# Antibody edits at the surface of an archaeal HxlR-type protein

## The starting design

The target was an HTH hxlR-type domain-containing protein from a Thermoprotei archaeon, possibly a single domain of it. Every structure and effect here was computed, and none rests on a binding measurement.

Target sequence: MKREFWRALRVAEPFTASYIYEILLEISKGPKRFVDLKEACPNEKTRSKRLKELLRKQLIKAVVLEDPFNRPRIFYVLTEKGDRVLSALRKLREVCVEKG

Starting antibody Fv: VH: EVQLQESGPSLVKPSQTLSLTCSVTGDSVSVSRWSWIRKFPGNKLEYMGYITPDDLTNYHPSLKSRISITRDTSKNQHYLQLSSVTTEDTATYYCANFRSNYWGEGTLVTVSA VL: DIVLTQSPATLSVTPGDSVSLSCRASQSVSPALHWYQQKSHESPRLLIKYVKELESGIPSRFSGSGSGTDFTLSINSVETEDFGMYFCQQNLNHRYTFGGGTKLEIK

Here is the predicted structure of the unmutated complex.
Amino acid sequence: MKREFWRALRVAEPFTASYIYEILLEISKGPKRFVDLKEACPNEKTRSKRLKELLRKQLIKAVVLEDPFNRPRIFYVLTEKGDRVLSALRKLREVCVEKG
Amino acid sequence: EVQLQESGPSLVKPSQTLSLTCSVTGDSVSVSRWSWIRKFPGNKLEYMGYITPDDLTNYHPSLKSRISITRDTSKNQHYLQLSSVTTEDTATYYCANFRSNYWGEGTLVTVSA
Amino acid sequence: DIVLTQSPATLSVTPGDSVSLSCRASQSVSPALHWYQQKSHESPRLLIKYVKELESGIPSRFSGSGSGTDFTLSINSVETEDFGMYFCQQNLNHRYTFGGGTKLEIK
Repeated sequence: MKREFWRALRVAEPFTASYIYEILLEISKGPKRFVDLKEACPNEKTRSKRLKELLRKQLIKAVVLEDPFNRPRIFYVLTEKGDRVLSALRKLREVCVEKG
Repeated sequence: EVQLQESGPSLVKPSQTLSLTCSVTGDSVSVSRWSWIRKFPGNKLEYMGYITPDDLTNYHPSLKSRISITRDTSKNQHYLQLSSVTTEDTATYYCANFRSNYWGEGTLVTVSA
Repeated sequence: DIVLTQSPATLSVTPGDSVSLSCRASQSVSPALHWYQQKSHESPRLLIKYVKELESGIPSRFSGSGSGTDFTLSINSVETEDFGMYFCQQNLNHRYTFGGGTKLEIK
């Protein structure tokens, strides 16, 4: 098994690995702001760290909309690469729960 | 380069099932999401639904009882079935990738008695 | 469902004119608003994704703007190949809908 894959999942750190999958899953449902991900990753410092990791790996991207009457809004959207990774992770989790 | 091509009958009778195939080259059906869209006479577009690499589907609510999107990874194809068609299902049917930046050429399906 | 209302239904212009096409949503869809062009006997072509992001290969005379419920596609100096149908589309929360379209035609 490739070291790069396991580092991306953080399998030695179950807490951080879980938040990566949950964040990707929520973003796959449509664009999300930072606050919209509270149920996926309740701790704000952890959430911010995970989003930065996902941006750096190009699994998500930020869309910034300017508003002359309000502060700019930042939305996270799933990239094509992120969608492929999420699908692979979903299959991996399915196999790991399966007794066959 | 991703290429998509629809195929299937151009004429279907009312109450029958419309069945279309999308053949994909340049990408894998097994690792991407794939969509069906149709365009009615009068230039109205309707997003029909999609299928994911893990066989989850999402369908337009008005079609949910009649639509089935499936895939065959060995043939690199995905399929649309629409049951109990009426003349109101006459449209040009497109397959597209999830990002909708690659579309098939479209195929006109006429539902006529 | 989220309804997208496009206006005008038809816009007649001379090549070289600059134009704006409107799309209004029944509720906020930011940033999940995209624009497509469809010419006669062709498949739809993605022009703009996420309100303002120009798709690869689309000329820079096209631009998008807006937020919330009000969005605009702008064409600076219309060229003869630009005539055809223009659709907005939203994909918020898996409830994908298209606008009714604007026909851009030669005057």

Numbering runs sequentially along each chain. The heavy chain lay against a target helix, with salt bridges from its D27, R33 and D54 to target R84, D83 and R90, respectively. The light chain covered target P31 and a strand surface comprising K61, V63, L65, F75 and V77. Each trial modified the best design so far and was compared with it.

## The charged helix and the strand surface

Trial 1 changed heavy-chain D to E at position 54, light-chain Y to R at position 50 and light-chain L to I at position 92. D54 had contacted target R90 and K91, Y50 had rested on K61, V63 and V77, and L92 had grazed P31. The predicted effect was negative. No reliable pose emerged, perhaps because arginine brought positive charge near target K61.

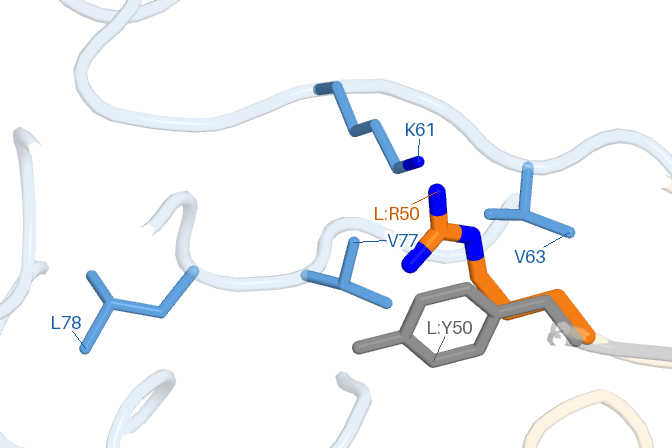
Light-chain Y to R at position 50, overlaid on the earlier pose by target K61, V63 and V77, with the old side chain gray, the new orange and target residues blue. These views use one predicted model apiece and draw its polar contacts as dashes; only those that persist from model to model count as bonds in the text.

Trial 2 combined heavy-chain R to N at position 33, the partner of target D83, with light-chain L to V at the peripheral position 92. The pair was predicted to be very harmful. The antibody's placement became uncertain, plausibly because short, neutral asparagine could not maintain the salt bridge.

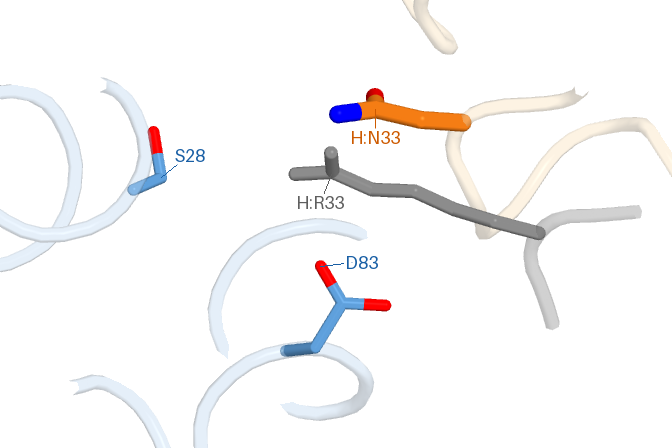
Heavy-chain R to N at position 33, with target S28 and D83.

Trial 3 made light-chain edits P to H at position 31 and Y to L at position 50. The proline had touched target P31, V63, L65 and F75, beside the tyrosine's patch. The predicted effect was strongly negative, with no dependable pose. Both edits may have disturbed the fit to this mostly nonpolar surface.

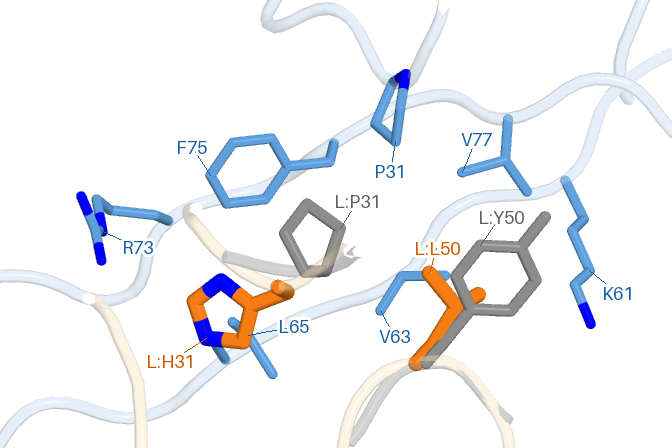
Light-chain P to H at position 31 and Y to L at position 50, overlaid on the earlier pose by target P31, V63, L65 and F75.

Trial 4 changed heavy-chain L to E at position 56, which lay against target R90, and light-chain P to D at position 31, on the nonpolar patch. These edits were predicted to be very harmful, and no clear pose remained. Burying a carboxylate among hydrophobic residues was a likely cost.

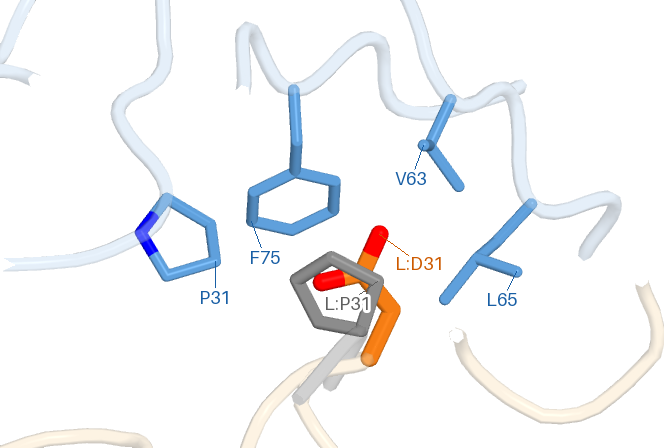
Light-chain P to D at position 31, overlaid on the earlier pose by target P31, V63, L65 and F75.

## Around target K29 and D83

In trial 5, heavy-chain D to W at position 54 replaced the partner of target R90, and light-chain H to Q at position 94 replaced a residue touching K29. The predicted effect was sharply negative. The complex could not be placed reliably, possibly because tryptophan added bulk while removing a complementary charge.

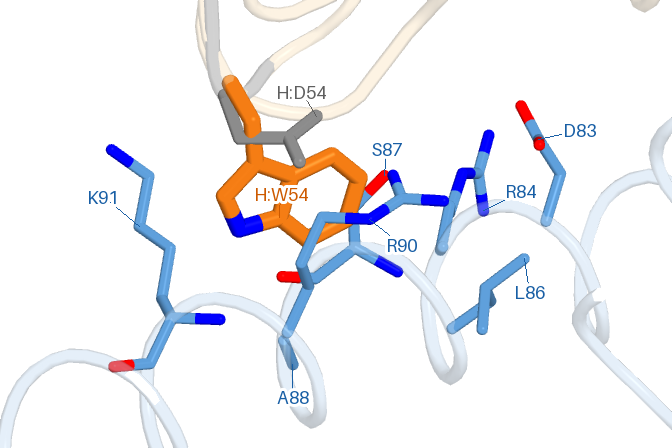
Heavy-chain D to W at position 54, overlaid on the earlier pose by target S87, R90 and K91.

Trial 6 made heavy-chain edits F to L at position 98 and R to F at position 99, plus light-chain E to V at position 53. F98 had no lasting target contact, R99 had touched E80, and E53 had paired with K61. The set was predicted to be helpful and was carried forward. F99 spread across target L78, T79, E80 and D83, while L98 still made no stable contact and V53 merely brushed V63. Heavy-chain D54 and N97 gained hydrogen bonds to target S87 and E80, respectively, and heavy-chain P53 lost one to K91. The ring's broader packing may have outweighed the lost salt bridge, although no edit was tested alone.

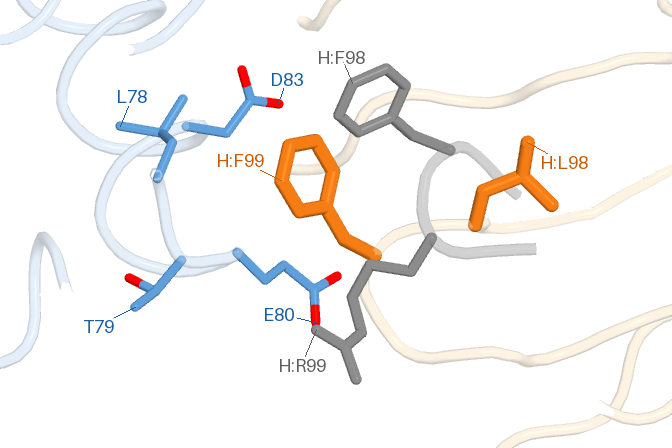
Heavy-chain R to F at position 99 and F to L at position 98, with target L78, T79, E80 and D83.

Trial 7 changed light-chain L to N at position 92, which skimmed target K29 to P31, and H to Q at position 94, which met S28 and K29. The pair was predicted to be harmless but offered no gain and was not kept. Q94 hydrogen-bonded to S28 and N92 remained peripheral; heavy-chain D27 lost its salt bridge to R84. This edge seemed to tolerate polar residues, making tryptophan the likelier problem in trial 5.

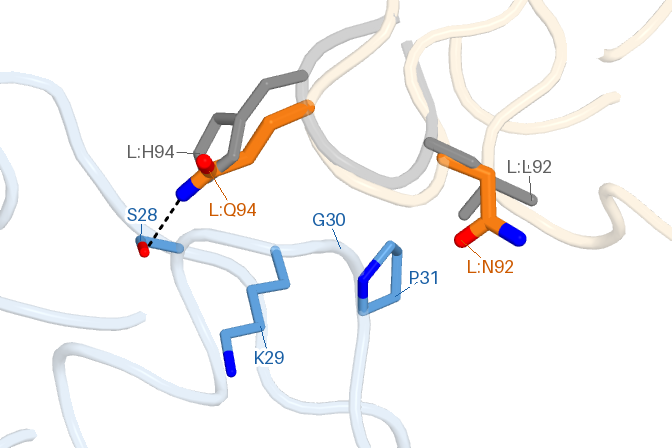
Light-chain H to Q at position 94 and L to N at position 92, with target S28, K29, G30 and P31.

Trial 8 paired heavy-chain R to L at position 33, still bridged to target D83, with light-chain N to D at position 93, whose backbone bonded to that of K29. A large negative effect was predicted, without a trustworthy pose. As in trial 2, losing the charge opposite D83 was a plausible cause.

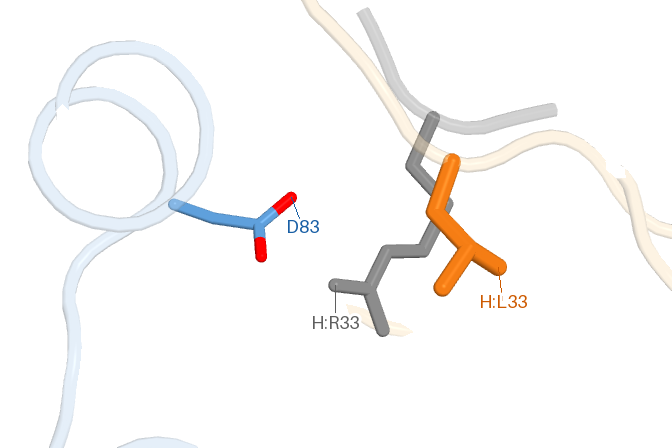
Heavy-chain R to L at position 33, with target D83.

Trial 9 changed heavy-chain F to L at position 99, over target L78 to D83, and light-chain A to Y at position 32, against target P31. The combination was predicted to be highly harmful and left the pose unresolved. Leucine may have covered less surface, or tyrosine may have crowded the alanine's space.

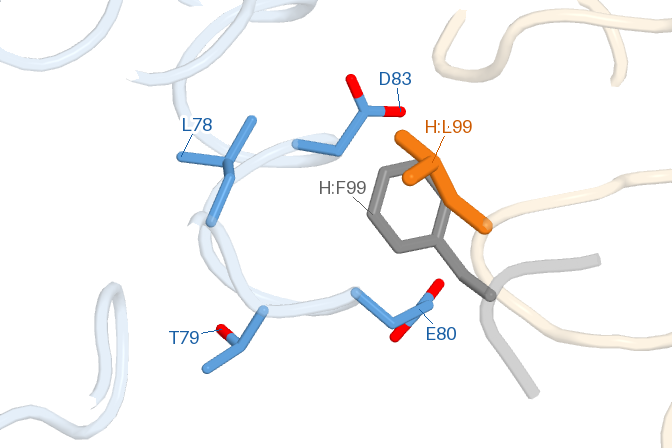
Heavy-chain F to L at position 99, with target L78, T79, E80 and D83.

## Around target R84 and the nonpolar patch

Trial 10 made heavy-chain edits V to L at position 31 and S to K at position 100, plus light-chain L to D at position 92. V31 had packed against and backbone-bonded to target R84; S100 had grazed E80, and L92 the K29 region. The predicted effect was neutral, so nothing was adopted. L31 made only glancing contacts, as did D92. K100 reached E80 but also approached the like-charged R84, so gains and losses may have cancelled.

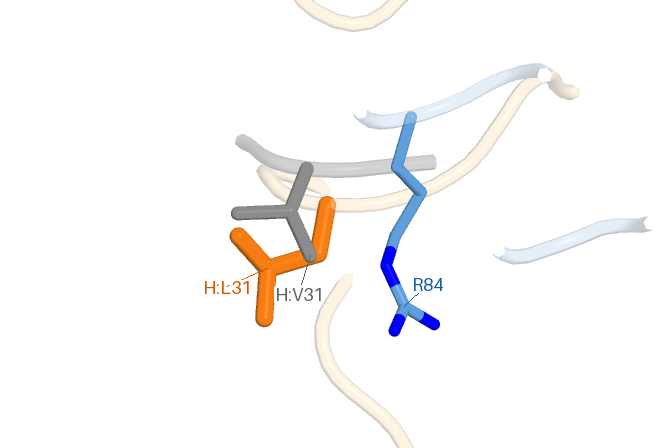
Heavy-chain V to L at position 31, with target R84.

Trial 11 changed heavy-chain T to I at position 52, lightly touching target S87 and R90, and F to I at position 99, over L78 to D83. The predicted effect was strongly negative, and no convincing pose was found. Branched isoleucine perhaps could not reproduce the flat ring's packing.

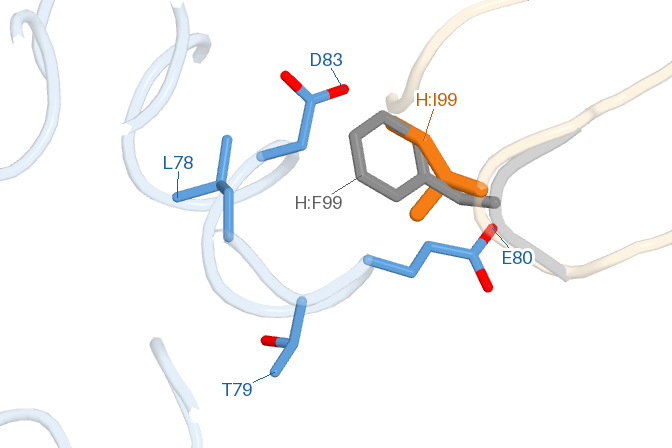
Heavy-chain F to I at position 99, overlaid on the earlier pose by target L78, T79, E80 and D83.

Trial 12 combined heavy-chain V to Q at position 31, against target R84, with light-chain P to Y at position 31, against target P31, L65 and F75. The predicted effect was positive, and both edits were retained. Q31 still touched R84 but lost the backbone hydrogen bond, and Y31 kept the proline's partners. Light-chain Y50 gained contact with F75 and light-chain K52 bonded to the E66 backbone, while heavy-chain D27 lost its bridge to R84. The larger ring may have filled the patch better, though the contacts did not clearly explain the gain.

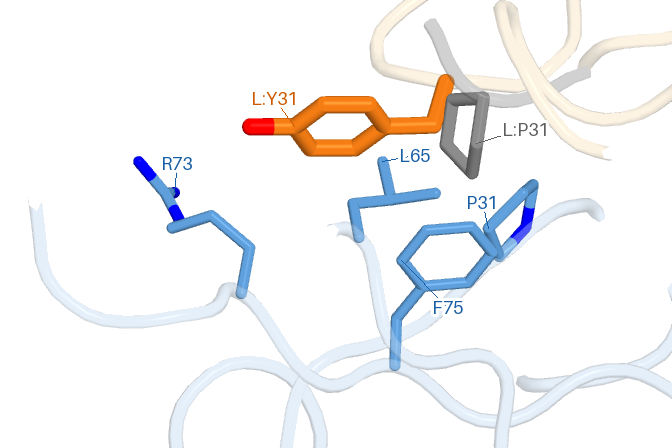
Light-chain P to Y at position 31, with target P31, L65, R73 and F75.

Trial 13 changed heavy-chain F to D at position 99 and light-chain Y to P at position 31, replacing the rings over target L78 to D83 and over P31, L65 and F75. This was predicted to be very harmful. The antibody shifted, leaving D99 barely reaching target P68 and the proline touching only L65. Because proline had been tolerated earlier, repulsion between aspartate and target E80 and D83 seemed the likelier cause.

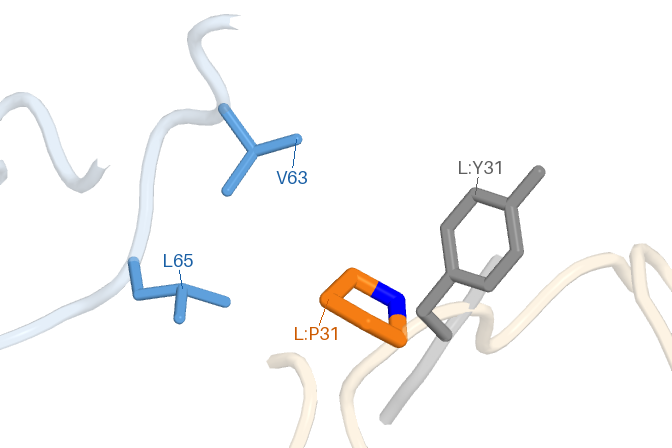
Light-chain Y to P at position 31, with the old binder overlaid on the new pose by target V63 and L65.

## The CDR2 loops and their neighbours

Trial 14 made heavy-chain edits L to F at position 56 and N to L at position 97, plus light-chain Y to N at position 50. L56 had touched target R90, N97 had bonded to E80, and Y50 had covered P31, V63, F75 and V77. The predicted effect was heavily negative. In an altered pose, neither F56 nor L97 held a contact, and N50 touched only P31 and L65. Lost hydrogen bonding and reduced nonpolar coverage could both have contributed.

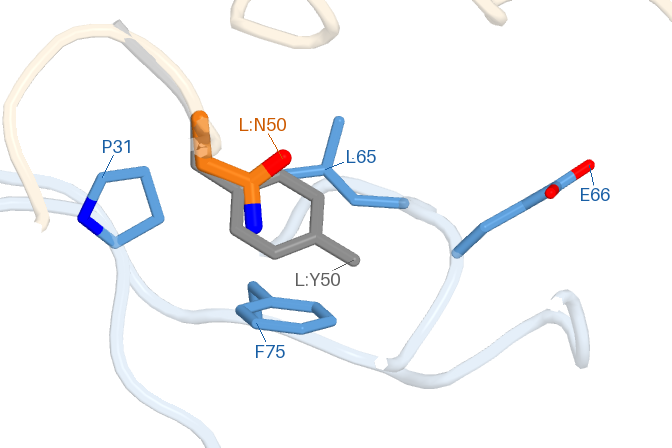
Light-chain Y to N at position 50, with the old binder overlaid on the new pose by target P31, L65 and F75.

Trial 15 changed heavy-chain D to Q at position 54, bonded to target S87 and R90, and F to R at position 99, over L78 to D83. Together they were predicted to be very harmful, leaving no reliable pose. The design probably suffered from surrendering both a salt bridge and the ring's packing.

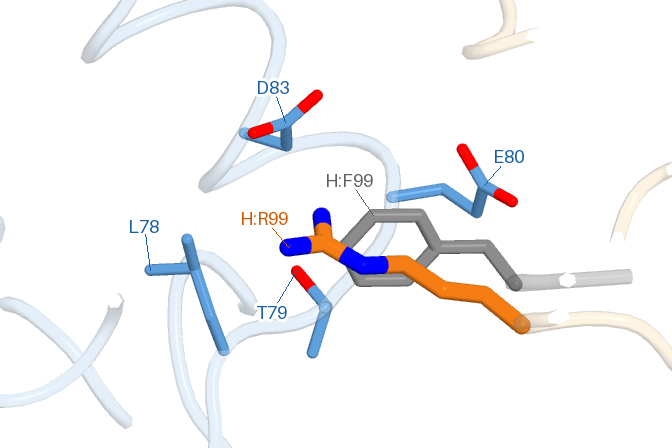
Heavy-chain F to R at position 99, with target L78, T79, E80 and D83.

Trial 16 changed heavy-chain F to E at position 99, beside target E80 and D83, and light-chain Y to L at position 31, on the L65 and F75 patch. A strongly negative effect was predicted, and the placement was uncertain. Glutamate likely faced the same repulsion as aspartate, obscuring leucine's contribution.

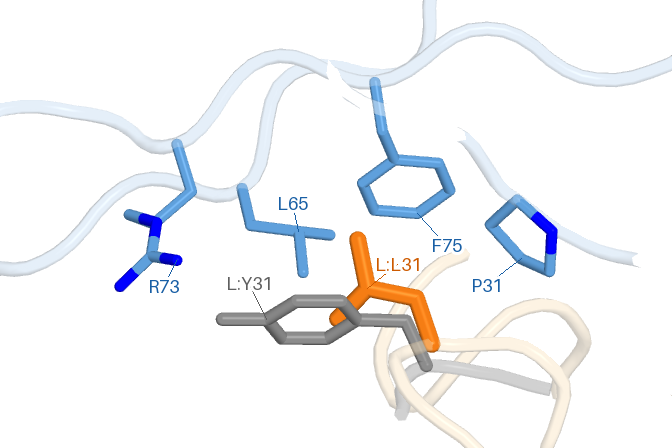
Light-chain Y to L at position 31, overlaid on the earlier pose by target P31, L65, R73 and F75.

Trial 17 made heavy-chain edits R to K at position 33 and D to Y at position 54, plus light-chain Y to R at position 31. The old residues had engaged target D83, then S87 and R90, and the nonpolar patch, respectively. The set was predicted to be highly harmful, with no settled pose. Lysine preserved the charge, but tyrosine could not pair ionically with R90, and arginine may have been repelled by nearby target R73.

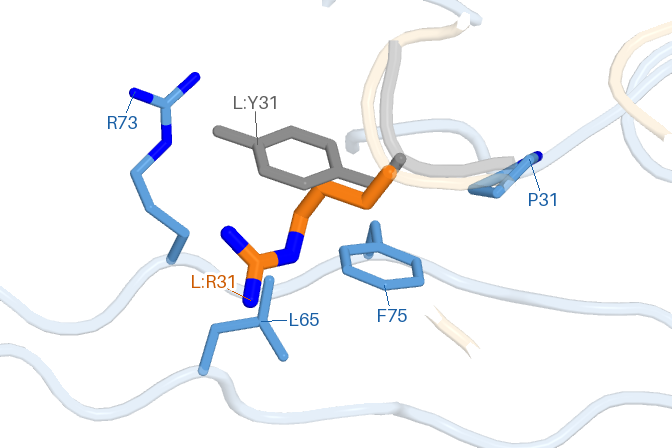
Light-chain Y to R at position 31, overlaid on the earlier pose by target P31, L65, R73 and F75.

Trial 18 changed light-chain Y to W at position 50, over target P31, V63, F75 and V77, and N to D at position 91, which grazed K29. The pair was predicted to be helpful and was kept. W50 gave up F75 but added K61 and L65, while D91 still only brushed K29. Heavy-chain D27, Q31 and S32 gained polar bonds to R84, although light-chain A32 lost contact with target P31. The broad indole probably suited the strands, but its effect was not isolated.

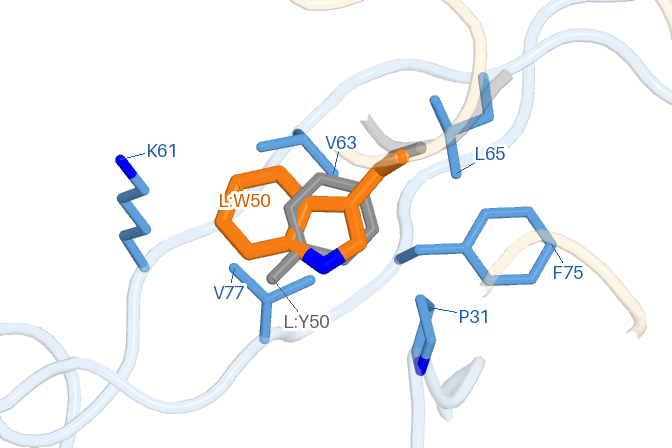
Light-chain Y to W at position 50, with target P31, K61, V63, L65 and V77.

## The whole interface

The best design overall combined the edits of trials 6, 12 and 18. It was predicted to be far better than the start, with a confidently modelled interface.

Final Fv: VH: EVQLQESGPSLVKPSQTLSLTCSVTGDSVSQSRWSWIRKFPGNKLEYMGYITPDDLTNYHPSLKSRISITRDTSKNQHYLQLSSVTTEDTATYYCANLFSNYWGEGTLVTVSA VL: DIVLTQSPATLSVTPGDSVSLSCRASQSVSYALHWYQQKSHESPRLLIKWVKVLESGIPSRFSGSGSGTDFTLSINSVETEDFGMYFCQQDLNHRYTFGGGTKLEIK

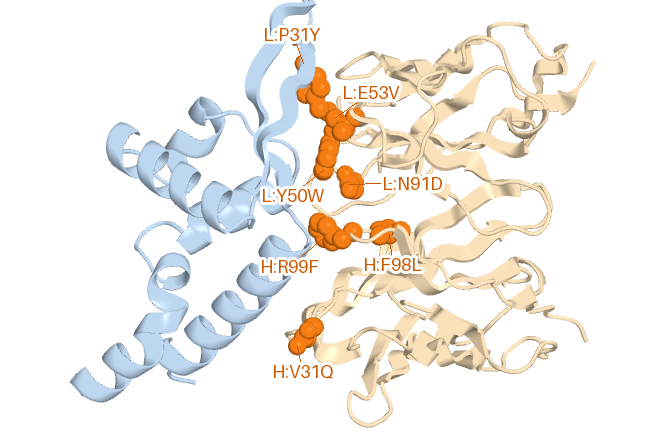
The final complex, with the target pale blue, the binder pale orange and side chains differing from the start as orange spheres.

The predictions favored large aromatics at light-chain positions 31 and 50, here tyrosine and tryptophan, over target P31 and the strand surface. They also favored heavy-chain F99 across target L78 to D83. Along the helix, they favored complementary charges, with heavy-chain R33 facing D83 and D54 facing R90, supported by hydrogen bonds from heavy-chain S32 and N97 to E80. Light-chain positions 92 and 94 appeared more permissive.

Because edits came in groups, these preferences remained inferences. The predictions argued against charge on the nonpolar patch, smaller side chains at light-chain position 50, acidic or aliphatic residues at heavy-chain position 99, and replacing heavy-chain R33 or D54.